Target: acyl-coenzyme A thioesterase 13 from Acytosteliaceae.

Target sequence: MSKPQNIKEKEEALFKLLDQWKGLTGFDSVMFKYLKMESIDHEKNSIIMSMTVPQELCNVLSTLHGGAMATLVDIVSSIAIISTDPSNMPPSVSVDLSISYAATAPLGETITIESLVYKIGKNLAFSDTTIYNSKKKKITQKHKDKIFANT

Starting minibinder: SGPEVIIDAEVLPIEDVDPADSVNGPPRPGDRAYRFKGKPFFANPNTTVFVTQEDGAVYRVRRDPDDPDRLIVQQIAS

Co-folded model of the target and the binder:
Amino acid sequence: MSKPQNIKEKEEALFKLLDQWKGLTGFDSVMFKYLKMESIDHEKNSIIMSMTVPQELCNVLSTLHGGAMATLVDIVSSIAIISTDPSNMPPSVSVDLSISYAATAPLGETITIESLVYKIGKNLAFSDTTIYNSKKKKITQKHKDKIFANT
Amino acid sequence: SGPEVIIDAEVLPIEDVDPADSVNGPPRPGDRAYRFKGKPFFANPNTTVFVTQEDGAVYRVRRDPDDPDRLIVQQIAS
Repeated sequence: MSKPQNIKEKEEALFKLLDQWKGLTGFDSVMFKYLKMESIDHEKNSIIMSMTVPQELCNVLSTLHGGAMATLVDIVSSIAIISTDPSNMPPSVSVDLSISYAATAPLGETITIESLVYKIGKNLAFSDTTIYNSKKKKITQKHKDKIFANT
Repeated sequence: SGPEVIIDAEVLPIEDVDPADSVNGPPRPGDRAYRFKGKPFFANPNTTVFVTQEDGAVYRVRRDPDDPDRLIVQQIAS
């Protein structure tokens, strides 16, 4: 297959998986409801997603909850890892999640979440995921290790 | 989703695009700058950008790998 045909097949497989995940209920379902894909770079293995901060993800001060930021980092890094090979990437769980919080974002602000997969090993995948506010200032940064779980 | 359509690209001088205004952040060496339906972005043949309009339409946009002055566009949602 040509490189452009492979990209189309990867993206179709990825979006099929994301559609299945949108049917889930519970806490994580709010993330899938509001997340939008902005770009995929198949050479760098990076994605950019966005979200307009909804009330459901805010703390009592009407700013994005720290726990929601951690969940966004976890979900978007998982999507980035899967996007490298959506037809063959097994389900994964986080082994290590280290997050630095620099700021937050108020209700209604559009944030962007960029995830870069910099290494895929036999048992672990590694990504850097960062959330930016609308002025492109970092509000989180983390490194994440993932273990590929058996199905 | 609709068919893939090849269109003539609106190519921008790369220096005229503020990376903060782009869909996908700063350019890398070899990227070209484009605009589609009001949204500027940077792209190489391995870049896909998703452009959402106010009416809910979503377009999947890639650079034509055979011609940097063209885009491959597909409406994937409405």

Nothing here was measured: the structures and the effects on binding are all predictions.

## Mutant 1: R60F

In the R60F variant, the binder's predicted hold on the target was much weaker. R60, on binder strand 5, had formed a salt bridge with the target's helical E11. Phenylalanine lay against target E11 and F15 instead, and target F15 traded its contact with binder F50 for one with binder I76. The likely cost was leaving a carboxylate beside a nonpolar ring, without its charged partner.

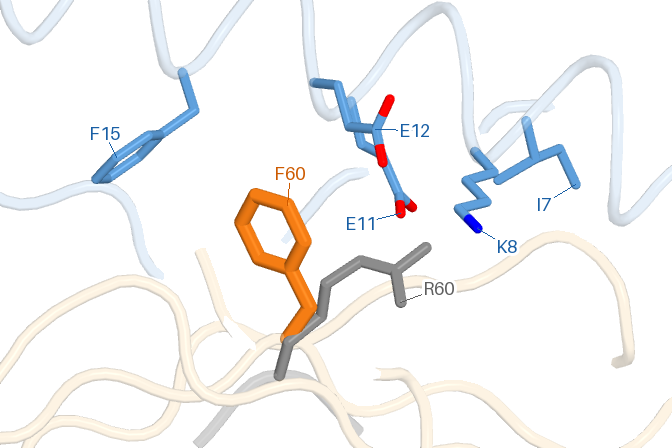
R60F near target E11, E12 and F15, with the old side chain in gray, the new one in orange and target residues in blue. In every panel, a dashed line is a polar contact in that particular model; only those that persist from model to model count as bonds in the text.

## Mutant 2: V61I

Predicted binding after V61I deteriorated. Neither valine nor isoleucine at this strand 5 position kept a steady contact with the target. Elsewhere, binder R28 no longer sat close to the like charge of target K44, which would not be expected to hurt. The contacts did not explain the loss.

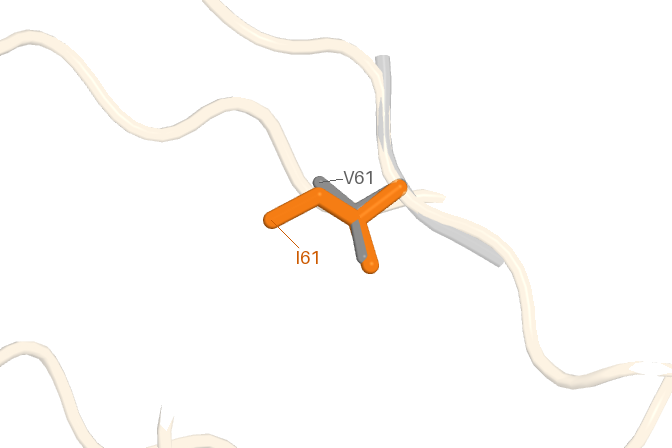
V61I, with no target residue close enough to be drawn.

## Mutant 3: V23F

According to the prediction, the V23F variant bound about as well as the running best. V23, in a binder loop, had rested against target E38, whereas the larger ring only grazed target E38, I48 and T112. Binder N24 picked up contact with target S39, and binder R28 again lost its closeness to target K44. The extra bulk apparently found no snug site to fill.

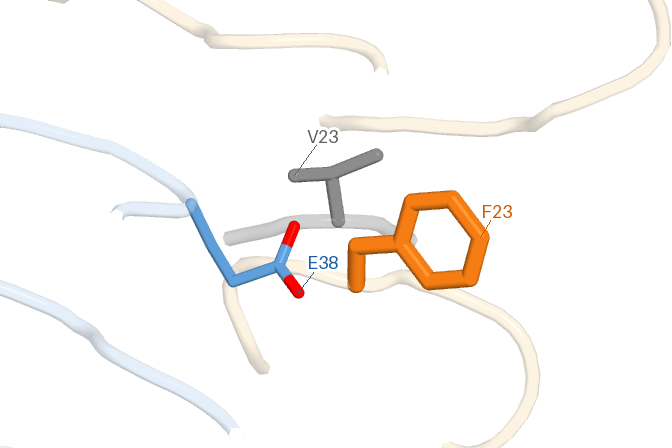
V23F beside target E38.

## Mutant 4: F50L

The binder with F50L was predicted to match the running best. F50, on binder strand 4, had covered target F15, M37, E38, S39 and I40 and made a backbone hydrogen bond with E38. Leucine gave up S39 and I40 but kept the rest, suggesting that a smaller hydrophobic group could serve this patch. With no gain, F50 stayed.

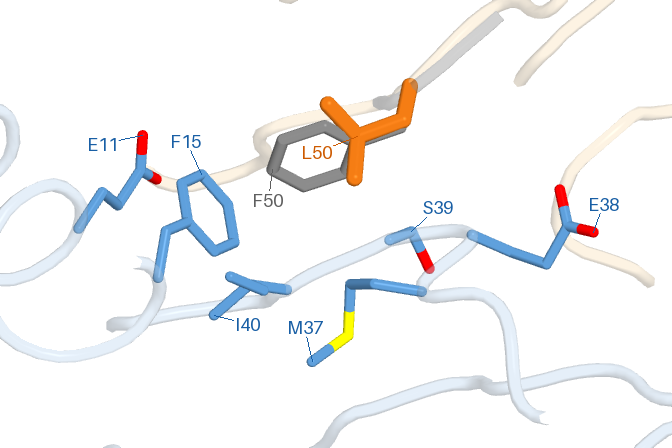
F50L among target F15, M37, E38, S39 and I40.

## Mutant 5: D69N

In the D69N variant, the modelled hold on the target was essentially unchanged. This binder loop position had no lasting target contact as either aspartate or asparagine, so removing its charge probably mattered little to the interface.

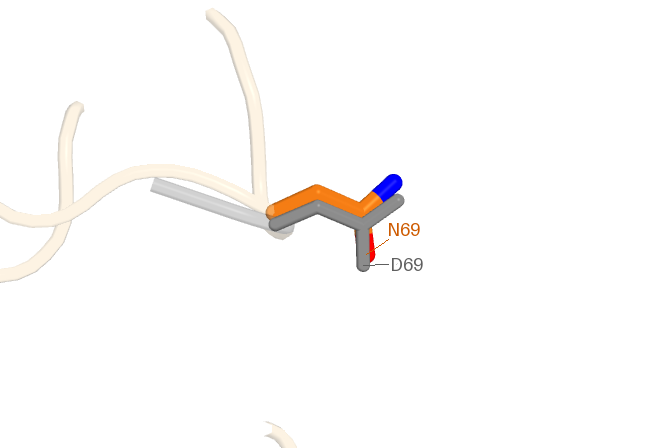
D69N, with no target residue within drawing range.

## Mutant 6: R28H

Computed binding after R28H improved. The binder's loop arginine had formed a salt bridge with target D41, but it also lay against target K44, bringing positive charges together. Histidine, shorter and mostly neutral, kept the K44 contact with neither the bridge nor the repulsion. Relief from that repulsion may have outweighed the lost bridge, although mutants 2 and 3 had separated the same charges without benefit. R28H was carried into the running best.

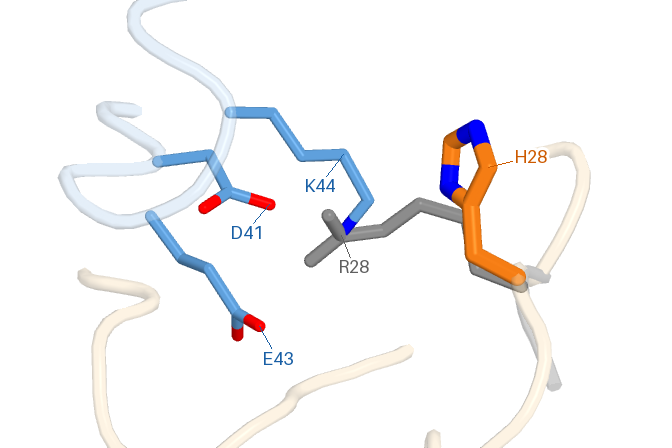
R28H near target D41, E43 and K44.

## Mutant 7: F50Y

According to the prediction, the F50Y variant bound no differently from the running best. Tyrosine preserved the ring's packing and the backbone bond, and added contact with target S39 and a hydrogen bond to target E11. Binder P19 and S22 gained backbone hydrogen bonds to target K136, while binder N46 lost touch with target I7. The new bonds brought no net benefit, perhaps because polar groups must shed water to form them.

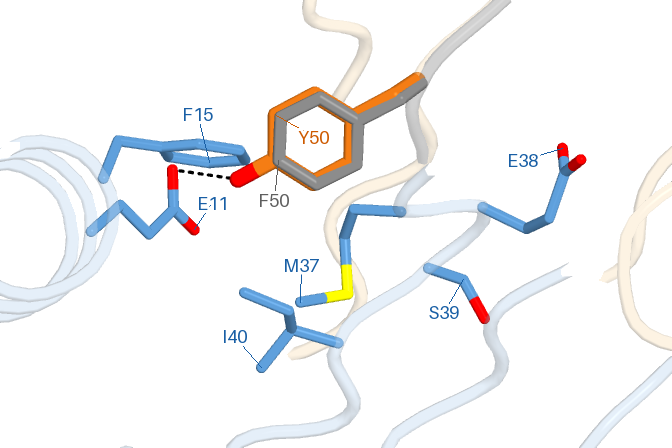
F50Y with target E11, F15, M37, E38, S39 and I40.

## Mutant 8: F50R

The binder with F50R was predicted to underperform the running best by a wide margin. The complex could not be modelled reliably, so there were no new contacts to interpret. Phenylalanine had lain on the nonpolar side chains of target F15, M37 and I40, and a charged guanidinium group was probably a poor fit there, despite the glutamates nearby.

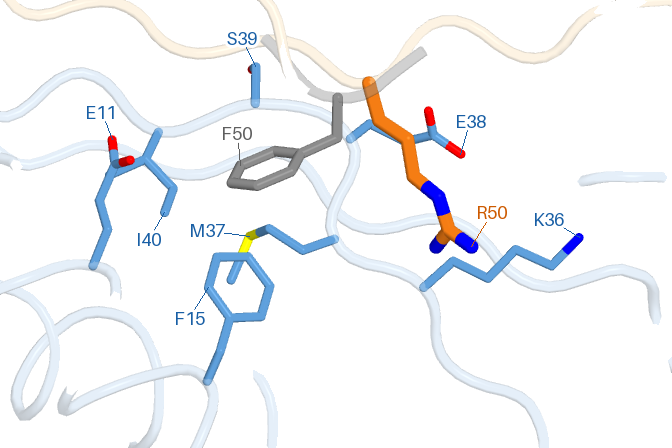
F50R near target E11, F15, K36, M37, E38 and I40.

## Mutant 9: F50M

In the F50M variant, the predicted hold on the target was weaker. Methionine kept the backbone bond and the contacts with target F15, M37 and E38, but did not reach I40, and binder R62 came away from target I7. Leucine had touched the same residues without penalty, so the missing I40 contact was not a sufficient explanation. Methionine's greater flexibility may have made it costlier to hold in place.

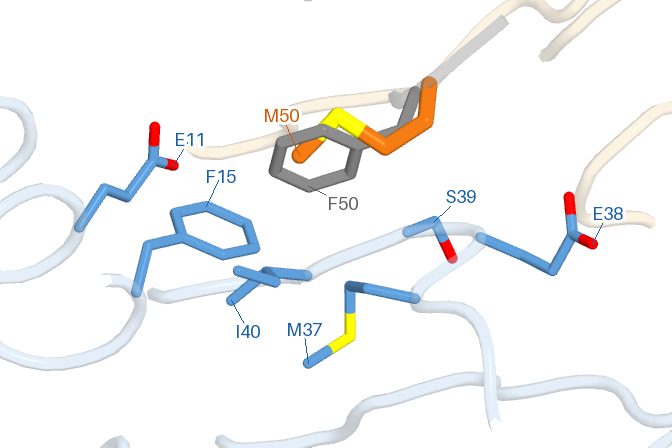
F50M facing target F15, M37, E38 and I40.

## Mutant 10: E4N

Modelled binding after E4N deteriorated. In the running best, E4, in a loop near the binder's N terminus, lay along the target's helical K8 and formed a salt bridge with it. The shorter, neutral asparagine hardly reached that lysine. Either the lost charge or the lost packing could have been responsible.

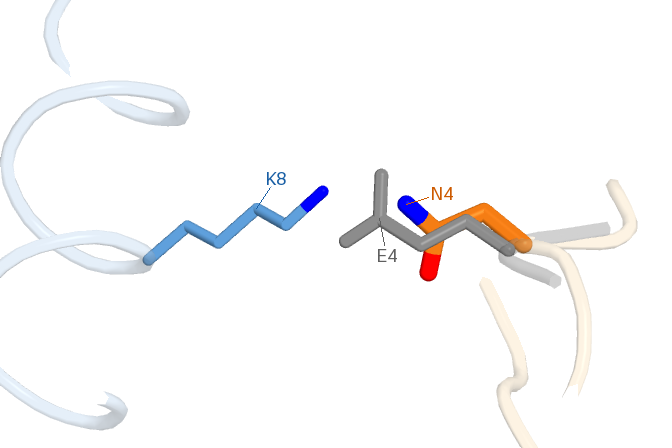
E4N beside target K8.

## Mutant 11: E4M

According to the prediction, the E4M variant bound worse than the running best. Methionine was long enough to keep the packing against target K8 but could not form the salt bridge, and binder N46 lost contact with target I7. This pointed to the charge as the useful feature of glutamate.

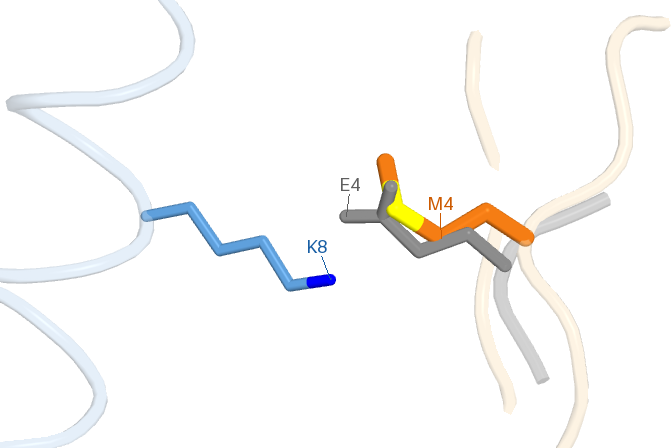
E4M next to target K8.

## Mutant 12: R60F

The binder with R60F, now combined with H28, was predicted to underperform the running best severely. The salt bridge to target E11 gave way to ring contacts with target E11 and E12, both acidic. Binder P19 and S22 gained hydrogen bonds to target K136, as did binder N24 to target S39, while binder H28 and N46 lost packing. As in mutant 1, new contacts apparently could not replace the charge pair.

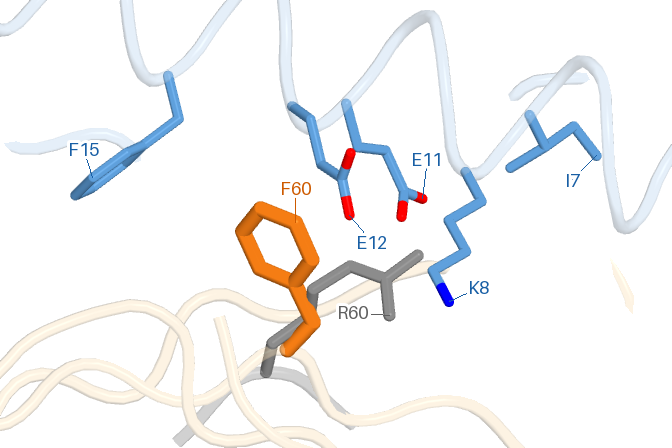
R60F among target I7, K8, E11, E12 and F15.

## Mutant 13: E4Y

In the E4Y variant, the computed hold on the target was weaker. Tyrosine lay against target K8 but offered no salt bridge. An amide, a flexible nonpolar chain and an aromatic ring had now all fallen short here, consistent with a need for negative charge.

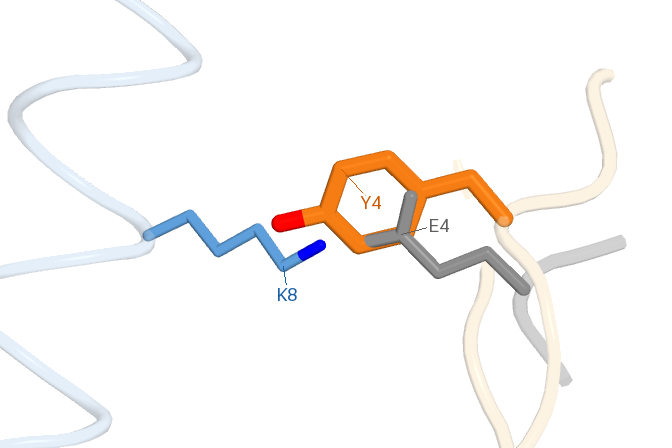
E4Y alongside target K8.

## Mutant 14: H28F

Predicted binding after H28F remained comparable. Phenylalanine rested on target K44 as histidine had, and binder T47 gained a hydrogen bond to target D41. An uncharged ring seemed sufficient at this position, with no evident need for histidine's nitrogens. H28 was retained.

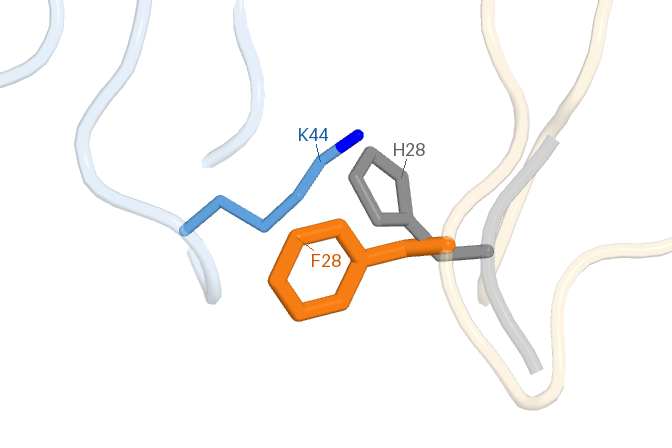
H28F beside target K44.

## Mutant 15: P13D and T47K

According to the prediction, the variant with P13D and T47K bound better than the running best. Binder loop position 13 had no steady target contact before or after. On strand 4, T47 had only brushed target I40 and D41, whereas lysine lay against D41, a plausible charge match although no salt bridge appeared. Binder H28 gained a hydrogen bond to target D41 as binder N44 lost one, and binder N46 lost packing with target I7 and H42. Neither change was tested alone, so the credit could not be assigned. Both were carried forward.

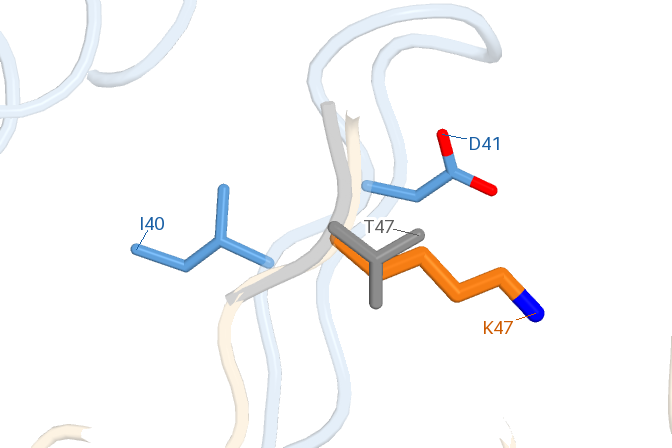
T47K near target I40 and D41.

## Mutant 16: N24P

The binder with N24P was predicted to underperform the running best. The binder's loop asparagine had lightly touched target S39 and I48. Proline packed more fully, against target E38, S39 and I48, but binder H28 lost its hydrogen bond to target D41. Proline restricts the backbone and cannot donate a hydrogen bond, so it may have constrained the loop unfavorably.

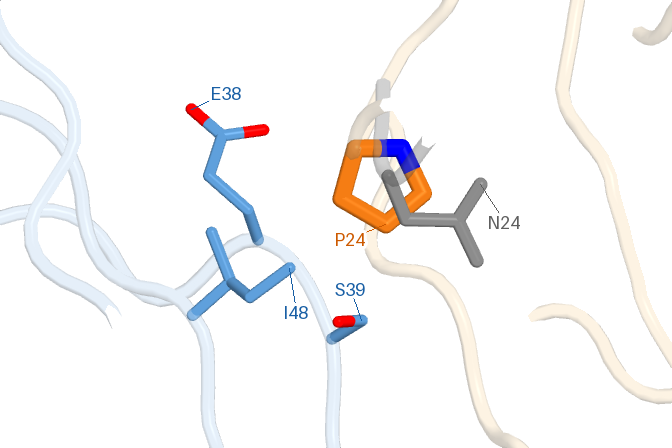
N24P with target E38, S39 and I48.

## Mutant 17: A20S and F50L

In the variant with A20S and F50L, the modelled hold on the target was weaker. Binder loop position 20 only skimmed target K136 with either side chain, and leucine again gave up target S39 and I40. Binder S22, T48 and I76 gained contacts with target K136, S39 and F15 respectively, while binder H28 lost its bond to target D41. F50L had been neutral in an earlier background, so the loss could have come from A20S, from leucine in its new setting, or from both.

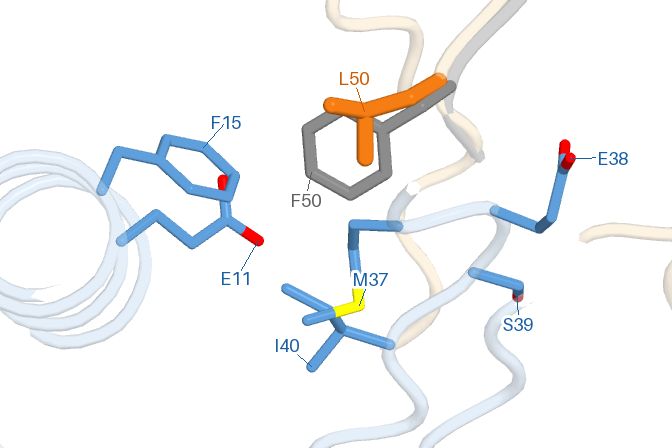
F50L against target F15, M37, E38, S39 and I40.

## Mutant 18: R63I

Computed binding after R63I improved. Neither residue at this strand 5 position had steady contact with the target, so the effect was presumably indirect. Binder P19 gained packing and a backbone hydrogen bond with target K136, and binder A20 met target K135. Meanwhile, binder E4 lost its packing on target K8 but kept the salt bridge, binder H28 lost its bond to target D41, and binder P65 left target P4. Isoleucine favors strands and may have steadied the sheet, but the contacts did not settle the cause. R63I was kept.

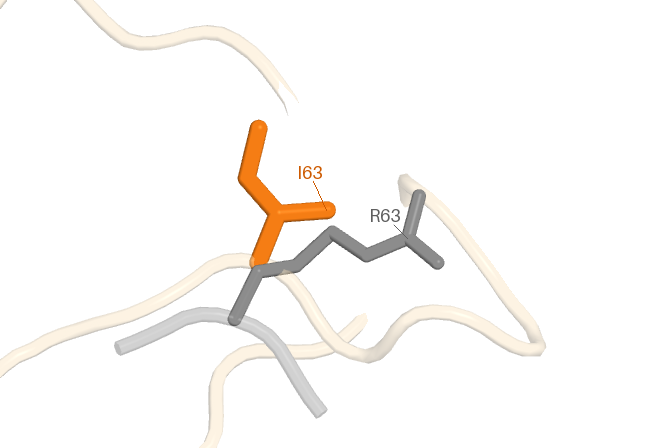
R63I, with no target residue near enough to be shown.

## The overall best

Mutant 18 was the overall best, carrying P13D, R28H, T47K and R63I. It was predicted to bind far better than the starting design, with a confidently modelled interface.

Final sequence: SGPEVIIDAEVLDIEDVDPADSVNGPPHPGDRAYRFKGKPFFANPNKTVFVTQEDGAVYRVRIDPDDPDRLIVQQIAS

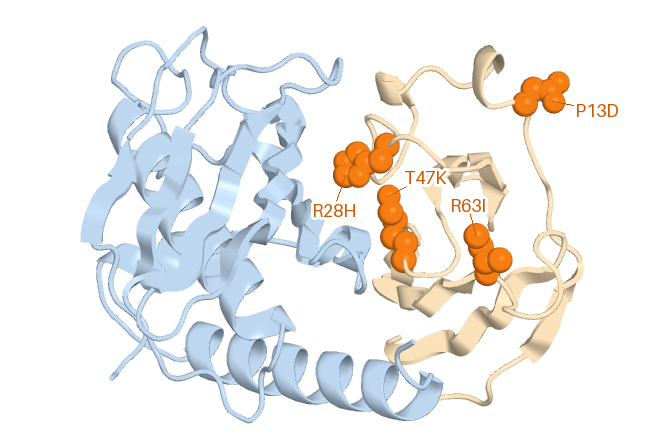
The final complex, with the target in pale blue, the binder in pale orange and the side chains that differ from the start as orange spheres.

## What the target wants

The predictions favored a binder that paired its backbone with the target's strand and adjoining loop: binder F50 with target E38, T48 with I40, and N46 with H42. Over target F15, M37 and I40, they favored phenylalanine or tyrosine at binder position 50. Leucine was tolerated as a single change, methionine fared worse and arginine far worse.

On the target's helix, they favored complementary charges, with binder R60 opposite E11 and binder E4 opposite K8. Every neutral replacement tried at these positions weakened predicted binding, most sharply at 60.

Near target D41 and K44, an uncharged ring at binder position 28 was preferred to arginine, and in the final model H28 hydrogen-bonded to target E114. Lysine at binder position 47 was favored together with aspartate at 13. Away from direct contact, isoleucine was favored at binder position 63 but not at 61. The predictions also argued against proline at binder position 24, and against trading a well-matched charge pair for nonpolar contact.